The target is a bacterial sensory transduction regulator from Hathewaya, possibly just one domain of the full protein. The site combines helical surfaces, one acidic in part and another with small and hydrophobic residues, with an adjacent strand.

Target sequence: MKKVDIFESFIVEKEIEDAFEKAVQDDVHYYKSVFQNQFGNFEYCVIIYPTPVVEVITKVIDLTGHKAISKALETINEFNMRSKGIKYYIDKRNNVSVTYEFVGSDEEFDPDKVLGTALAYFKAMEKDMAELMIILEKEKSKVTN

The starting design is an 88-residue minibinder: MRRRRLSKNQVTVTVALRDGDGNEETLLVFTIKKSRAWRRTREFIRDMIRYFREFAGVDDDDVFFAVFLDEDGNVLDELIVDFDDDDD

This is the structural model for those sequences.
């Protein structure tokens, strides 16, 4: 049974299929939903690749219009050095993104655990988001070039 | 933030925690189909709460709960999970 079939059976069995919007492109399967934290509502996506990889990804801060991309990169590098299990990066559209990744066989794939662990990490990242927002606000207040 | 539109055959689920001081914090909001009992969805929510307990460093006094709301905001059901019952 393939990971896509396992995930789809899981959301049907748990009666949570309406929580997800589905898309497919180039044999990559996307399941979009939402989570909430103190900063608002965020879309996240479960991405099931044709490789052994499953990602759970969210975009947490839009840096468009900020002059502090370099400082944001420094800050998320610090987050990556101290965090376990998640990765921060700035995408080509200047969003700070966070990803949780499972790599393994179809037999090893537990969608309940993968999804639950990812969402728990997204809750725990509130402290990192608060730190980053403070730093970005400080950079707005400074003389910039 | 835009809310998702809710049809009459859909329900909003909010999963949240309440700390020992009575402060409430929302963890998840998602949409499901109306059901008579949501037994499987309640299992999923309990599993999610277990993962939150493992990673969030929660206090023994924290209470996790879920509320099932219709399109008008009426409470159709709820689930309460209390850490105090079994810490062993």
């Amino acid at each position: 049974m393939k990971k896509v079939d396992i995930f789809e059976s899981f959301i049907v069995e748990k009666e949570i299929e309406d929580a997800f919007e589905k898309a497919v492109q180039d044999d990559v399967h996307y399941y979009k939903s939402v989570f909430q934290n103190q900063f608002g509502n965020f879309e996240y996506c479960v991405i099931i690749y044709p490789t052994p990889v499953v990602e759970v990804i969210t975009k947490v801060i839009d840096l468009t219009g900020h002059k502090a991309i370099s400082k944001a990169l420094e800050t998320i590098n610090e987050f990556n050095m101290r965090s376990k299990g998640i990765k921060y990066y700035i995408d080509k559209r200047n969003n700070v993104s966070v990803t949780y990744e499972f790599v393994g066989s179809d037999e090893e794939f537990d969608p309940d655990k993968v999804l639950g662990t990812a969402l728990a990490y997204f809750k725990a990242m509130e402290k990192d988001m608060a730190e980053l927002m403070i730093i970005l606000e400080k950079e707005k207040s400074k003389v910039t070039n | 933030m835009r809310r998702r539109r809710l049809s009459k055959n859909q329900v909003t689920v909010t999963v949240a925690l309440r700390d020992g001081d009575g402060n409430e914090e929302t963890l998840l909001v998602f949409t499901i189909k109306k059901s008579r009992a949501w037994r499987r969805t309640r299992e999923f929510i309990r599993d999610m709460i277990r993962y939150f307990r493992e990673f969030a460093g929660v206090d023994d006094d924290d209470v996790f709960f879920a509320v099932f709301l219709d399109e008008d905001g009426n409470v159709l059901d709820e689930l309460i999970v209390d850490f105090d019952d079994d810490d062993d």

The binder's second strand meets the target around A19 and Q36, while its first helix lies against target residues 10–16 and 112–123. All structures and effects here are model predictions, with no experimental test behind them. Each step makes replacements in the template, meaning the best design so far.

The first step is L27W/L28I, and its predicted effect on affinity is detrimental. In the binder's second strand, position 27 still rests on target K123, and position 28 on target F35 and L119. On the binder's helix, however, M48 loses target G116 and F52 loses target K123. The changed side-chain shapes may shift how the helix sits.

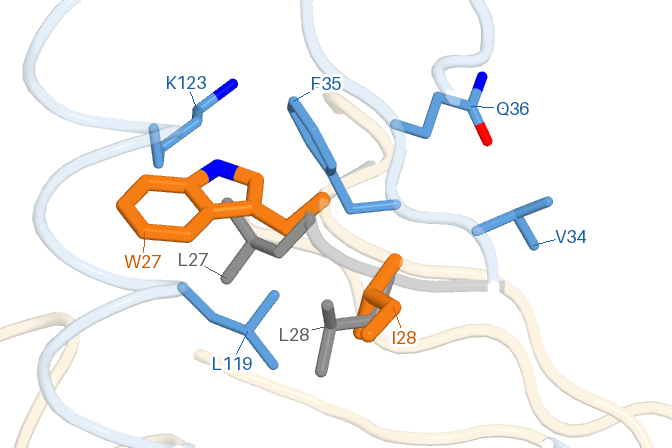
L27W/L28I near target F35, L119 and K123, with old side chains gray, new ones orange and target residues blue. Each close-up shows one of several predicted models, with close polar atoms joined by dashes; the description keeps to bonds found in a majority of the models.

After T41E/D47E, the binder likely binds far more loosely, and no reliable complex emerges. In the template's helix, T41 hydrogen-bonds to the backbone of target K14, and D47 lies against the similarly charged target D112. Longer acidic side chains may fit poorly here, though either replacement could be responsible.

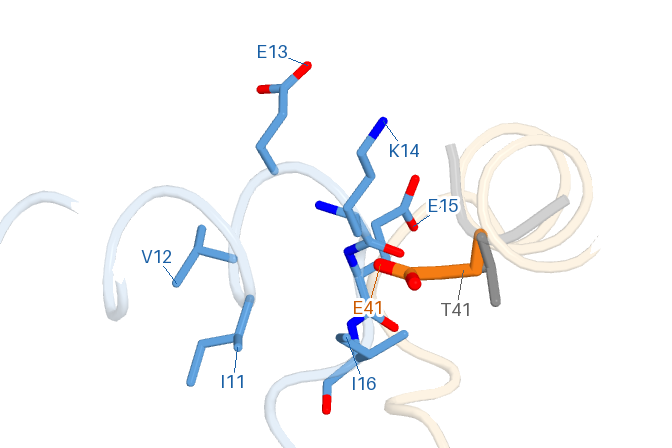
T41E overlaid on the template's pose, near target E13, K14 and E15.

For S35T, the affinity prediction is a steep decline, again without a dependable pose. Binder S35 is in a loop and only grazes target E15, so the contacts don't explain such a large effect.

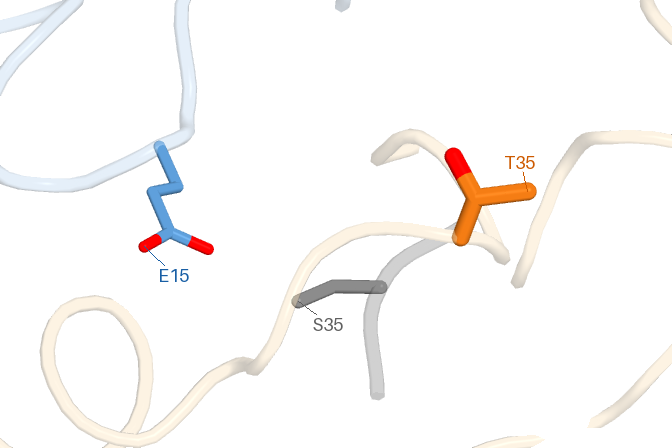
S35T beside target E15.

Relative to the template, M1R/Q10E is predicted to weaken the association greatly, leaving the binder's position uncertain. The terminal M1 rests on target G40 and N41, and Q10 in the first strand hydrogen-bonds to target D18. Glutamate would put a negative charge beside that aspartate, a plausible but unisolated cause.

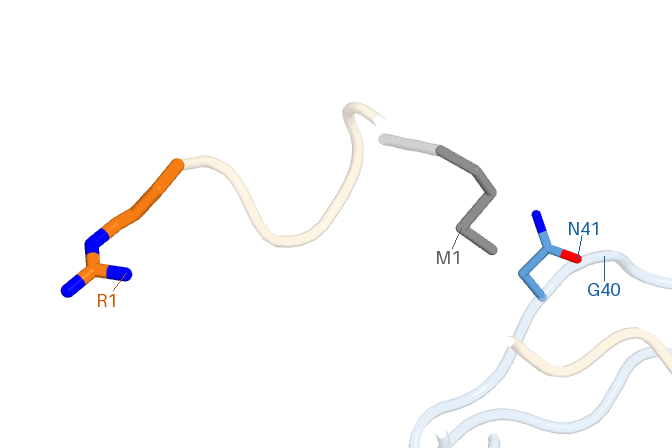
M1R overlaid on the template's pose, near target G40 and N41.

Bearing E43L/F52L, the binder is expected to bind much less strongly, with no settled placement. Both positions are in its helix. Leucine cannot keep the salt bridge from E43 to target K14, and offers less surface than F52 does to target L119, A120 and K123.

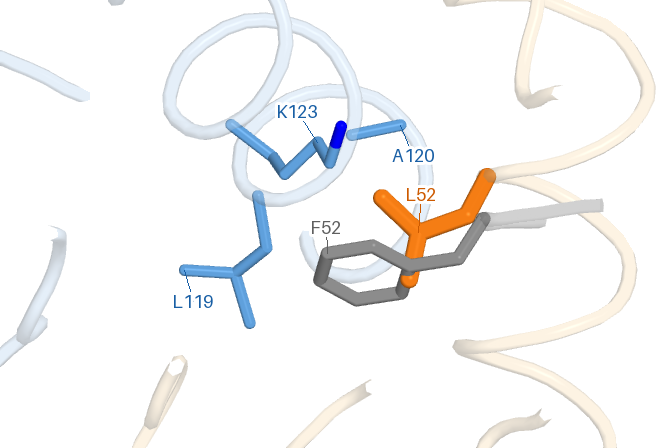
F52L with target L119, A120 and K123.

Predicted binding by the E43P variant falls far behind the template's, and the complex is poorly defined. Proline removes the charge that pairs with target K14, but it also disrupts helices, so this does not measure the salt bridge alone.

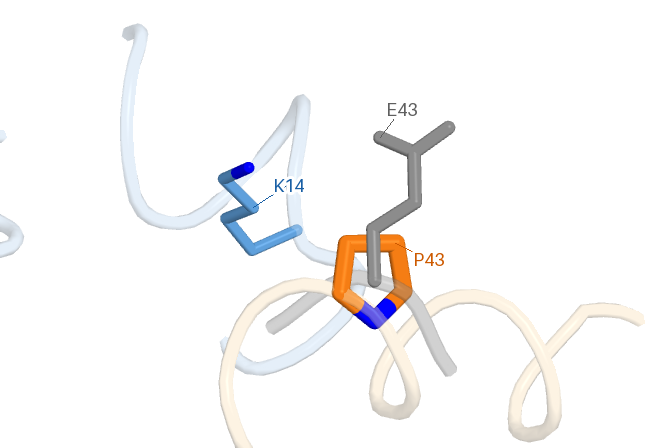
E43P near target K14.

The modelled effect of K33Y/F52K is strongly detrimental, with no trustworthy docking. K33 in the binder's second strand forms salt bridges with target E17 and D18, which tyrosine cannot do. Lysine at 52 also brings a positive charge toward the hydrophobic target L119 and the positive target K123. Either mismatch could matter.

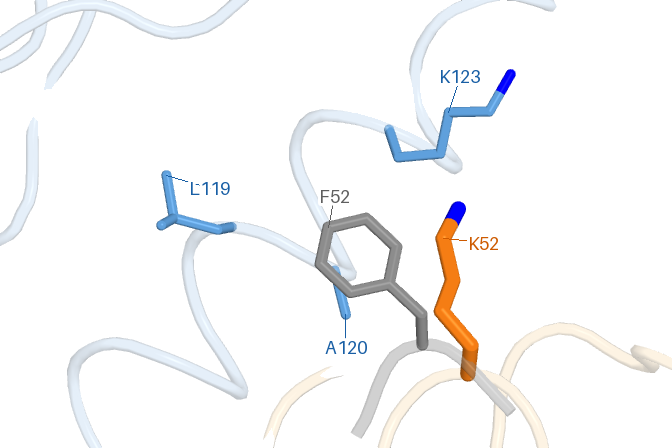
F52K overlaid on the template's pose, near target L119, A120 and K123.

After M1E/L28V, the binder likely binds much more loosely and has no clear pose. Glutamate replaces the methionine lying on target G40 and N41, while valine shortens the side chain that reaches target F35 and L119. Lost hydrophobic contact is a reasonable guess at either position.

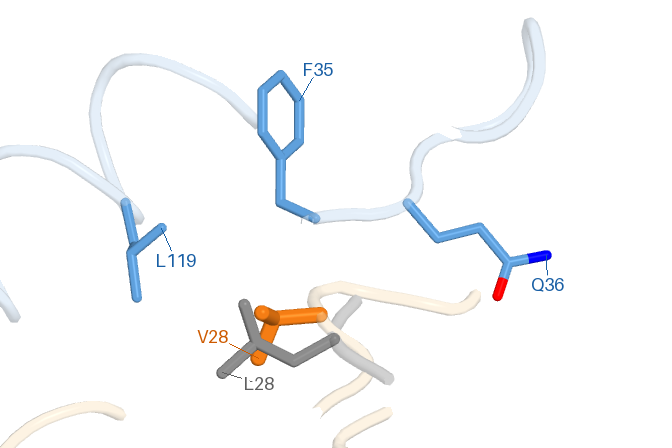
L28V with target F35, Q36 and L119.

For F52L alone, the prediction is a sharp drop in affinity, without a reliable complex. This replacement is therefore enough to upset the present template. The phenyl ring probably covers target L119, A120 and K123 in a way that leucine, although hydrophobic, cannot.

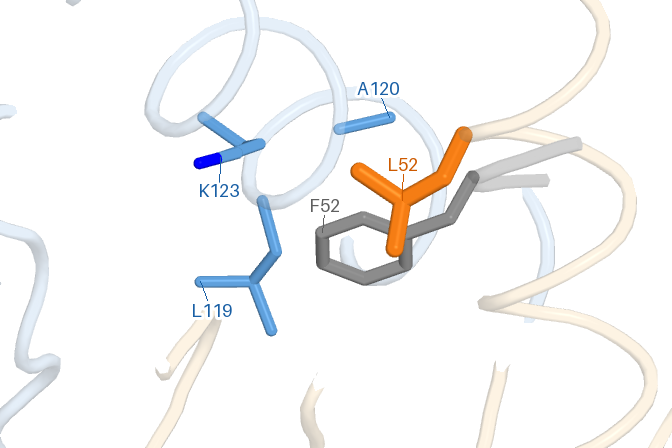
F52L beside target L119, A120 and K123.

Compared with the template, V29E/R40Y weakens the predicted association. On the binder's strand, V29 rests against target Q36, whereas E29 only brushes it and target V34. On the helix, R40 lies along target E13 and K14 and forms a salt bridge with E13, while Y40 keeps only the K14 contact. Both losses may contribute.

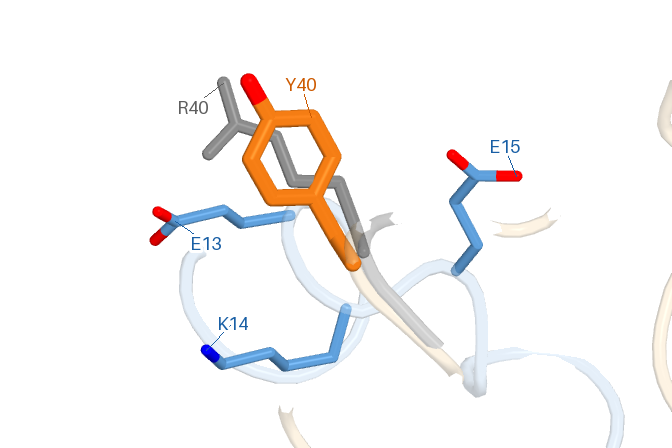
R40Y near target E13, K14 and E15.

With I32V, the binder is expected to bind more strongly. The smaller side chain in its second strand still contacts target I16, and binder R40 now reaches target E15 too. Trimming a methyl group may let the neighboring helix settle closer. This variant becomes the template.

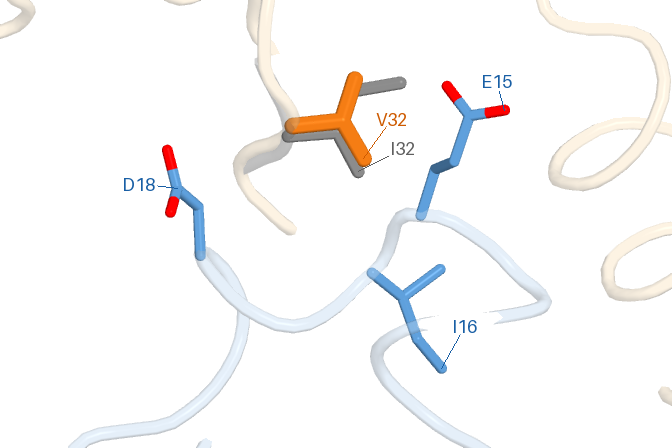
I32V with target E15, I16 and D18.

Modelled binding by the F44Y/F52L variant trails the new template's. Binder Y44 keeps the phenylalanine's contacts with target F10, K14, I16 and L115, but L52 touches target A120 and K123 without reaching L119. Binder M48 also loses target D112 and G116, and binder Y51 loses D112. A pose survives with L52 in this background, though the missing L119 contact again suggests that leucine is too small.

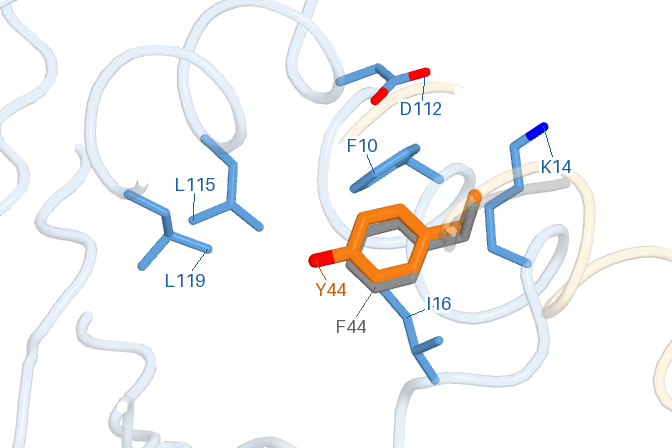
F44Y among target F10, K14, I16 and L115.

The expected effect of R4Q/Y51F on affinity is unfavorable. Loop position 4 has no persistent target contact with either residue. In the helix, F51 retains target D112 and K113 but loses the tyrosine's contact with G116. That points toward the missing hydroxyl, although the replacements are not separated.

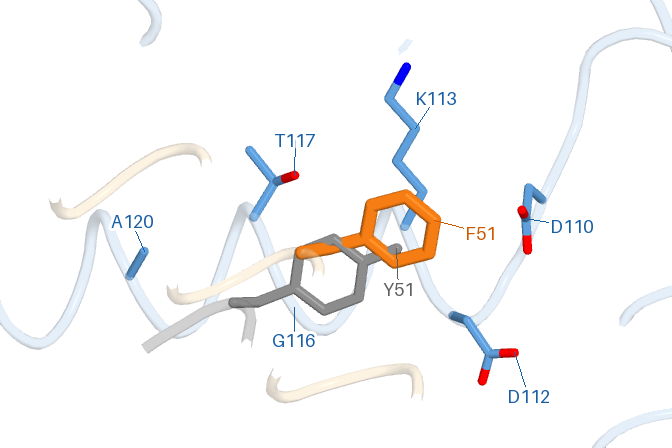
Y51F near target D112, K113 and G116.

After E43A/F44L, binding is likely far looser, and the binder cannot be placed with confidence. Alanine gives up the salt bridge to target K14, and leucine replaces the ring nestled among target F10, K14, I16 and L115. The helix plausibly loses both charge pairing and hydrophobic fit.

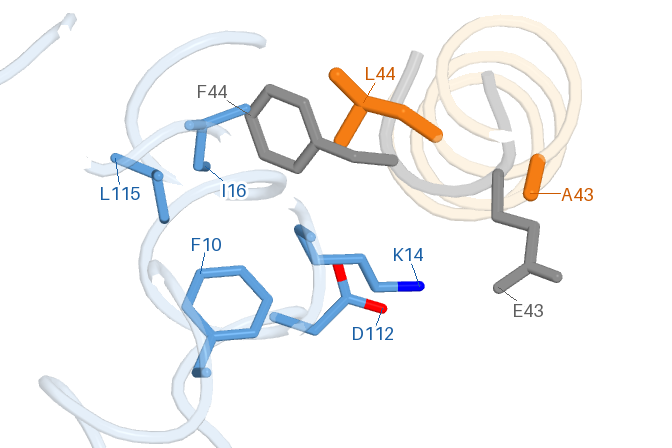
E43A/F44L near target F10, K14, I16 and L115.

For T41V/F55Y, the affinity prediction is an improvement. Binder V41 gives up threonine's additional hydrogen bond to the target K14 backbone, but keeps the bond between the two backbones and gains contact with target E15. At the helix's far end, the template's F55 touches target T117 and A120, while Y55 touches T117 and Y121. Binder D47 also gains a salt bridge to target K14, and binder Y51 a hydrogen bond to target D112. The whole helix may be better seated, and both replacements join the template.

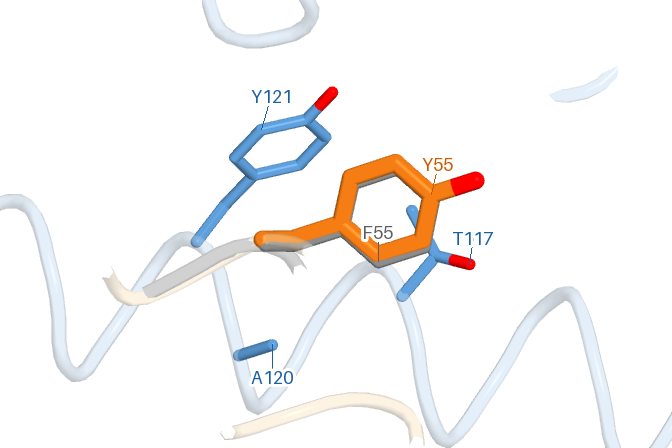
F55Y with target T117, A120 and Y121.

Relative to that template, E25R is predicted to weaken the association. E25, in the binder's second strand, forms a salt bridge with target K123 despite lying near target E126. Arginine instead puts a positive charge beside K123, suggesting that the lysine is the more important neighbor.

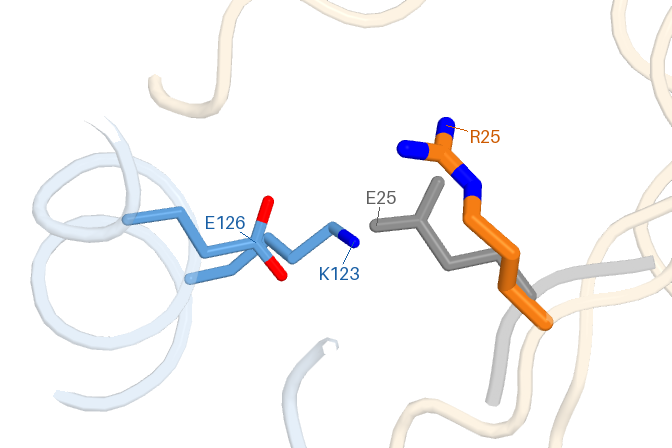
E25R near target K123 and E126.

Bearing V29T/T31R, the binder is predicted to bind more strongly. In the template, V29 only skims target V34 and Q36, whereas T29 hydrogen-bonds to Q36 through both backbone and side chain. Binder R31 keeps the backbone bond to target A19 but loses threonine's contact with D18. Binder L28 adds a backbone hydrogen bond to target Q36, and binder E25 bonds to the backbone of target Q38. The new bonding suggests a better-aligned strand, though neither replacement is tested alone. Both are carried forward.

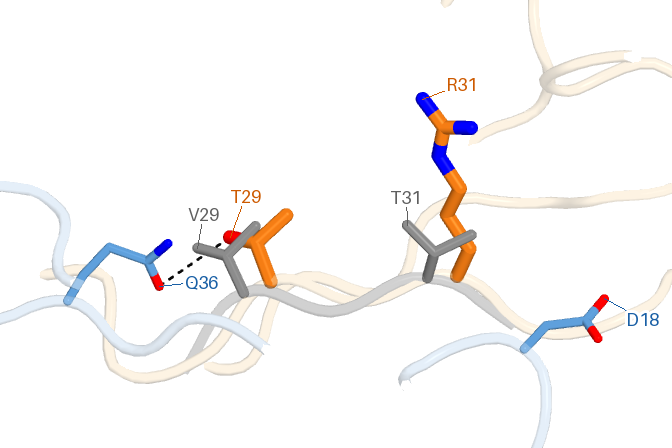
V29T/T31R near target D18 and Q36.

Predicted binding by the R3L/L28T variant is far below the template's, with no convincing pose. Binder R3 sits in a loop without lasting target contact. Suspicion falls more on position 28, where a small polar residue replaces the leucine lying against target F35 and L119.

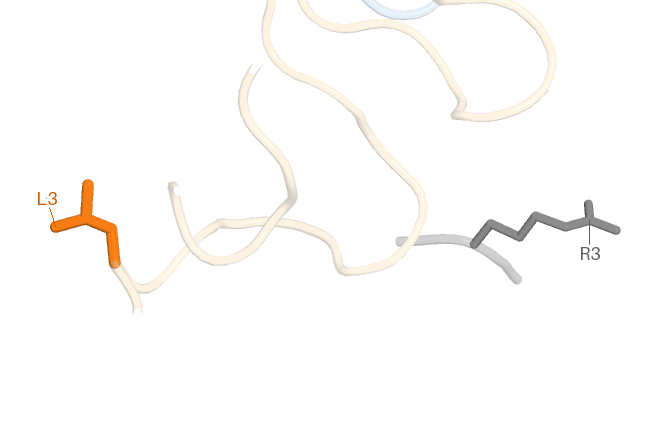
R3L overlaid on the template's pose, with no target residue close enough to draw.

The best design overall carries V29T/T31R/I32V/T41V/F55Y. It is predicted to bind far better than the start, with a confidently modelled interface.

Final sequence: MRRRRLSKNQVTVTVALRDGDGNEETLLTFRVKKSRAWRRVREFIRDMIRYFREYAGVDDDDVFFAVFLDEDGNVLDELIVDFDDDDD

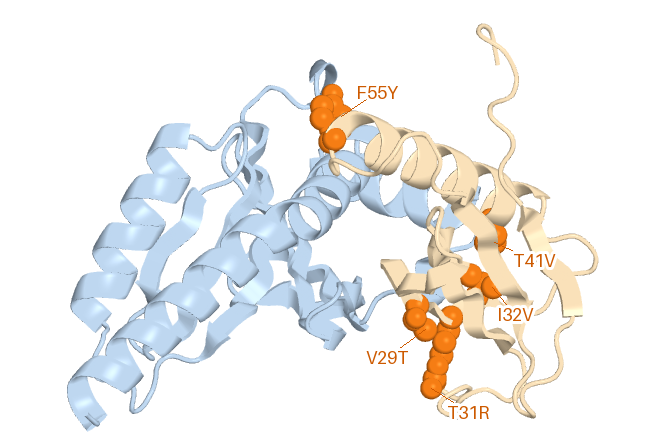
The final complex, with the target pale blue, the binder pale orange and side chains that differ from the start as orange spheres.

For this target, the predictions favor hydrophobic anchors on both the binder's helix and its strand: F44 against target F10, I16 and L115, F52 over target L119 and A120, and L28 against target F35 and L119. Compact valines suit binder positions 32 and 41, and tyrosines suit 51 and 55, although 41, 51 and 55 are only tested in pairs. The strand benefits, it seems, from hydrogen bonds to target Q36 and A19, with a small polar residue at 29.

Around those anchors, the models favor matched charges: binder E25 with target K123, binder K33 with target E17 and D18, binder R40 with target E13, and binder E43 and D47 with target K14. They argue against arginine at 25, proline at 43, leucine at 52 and even threonine at loop position 35. More tentatively, avoid beta-branched residues at 28 and a smaller side chain at 44.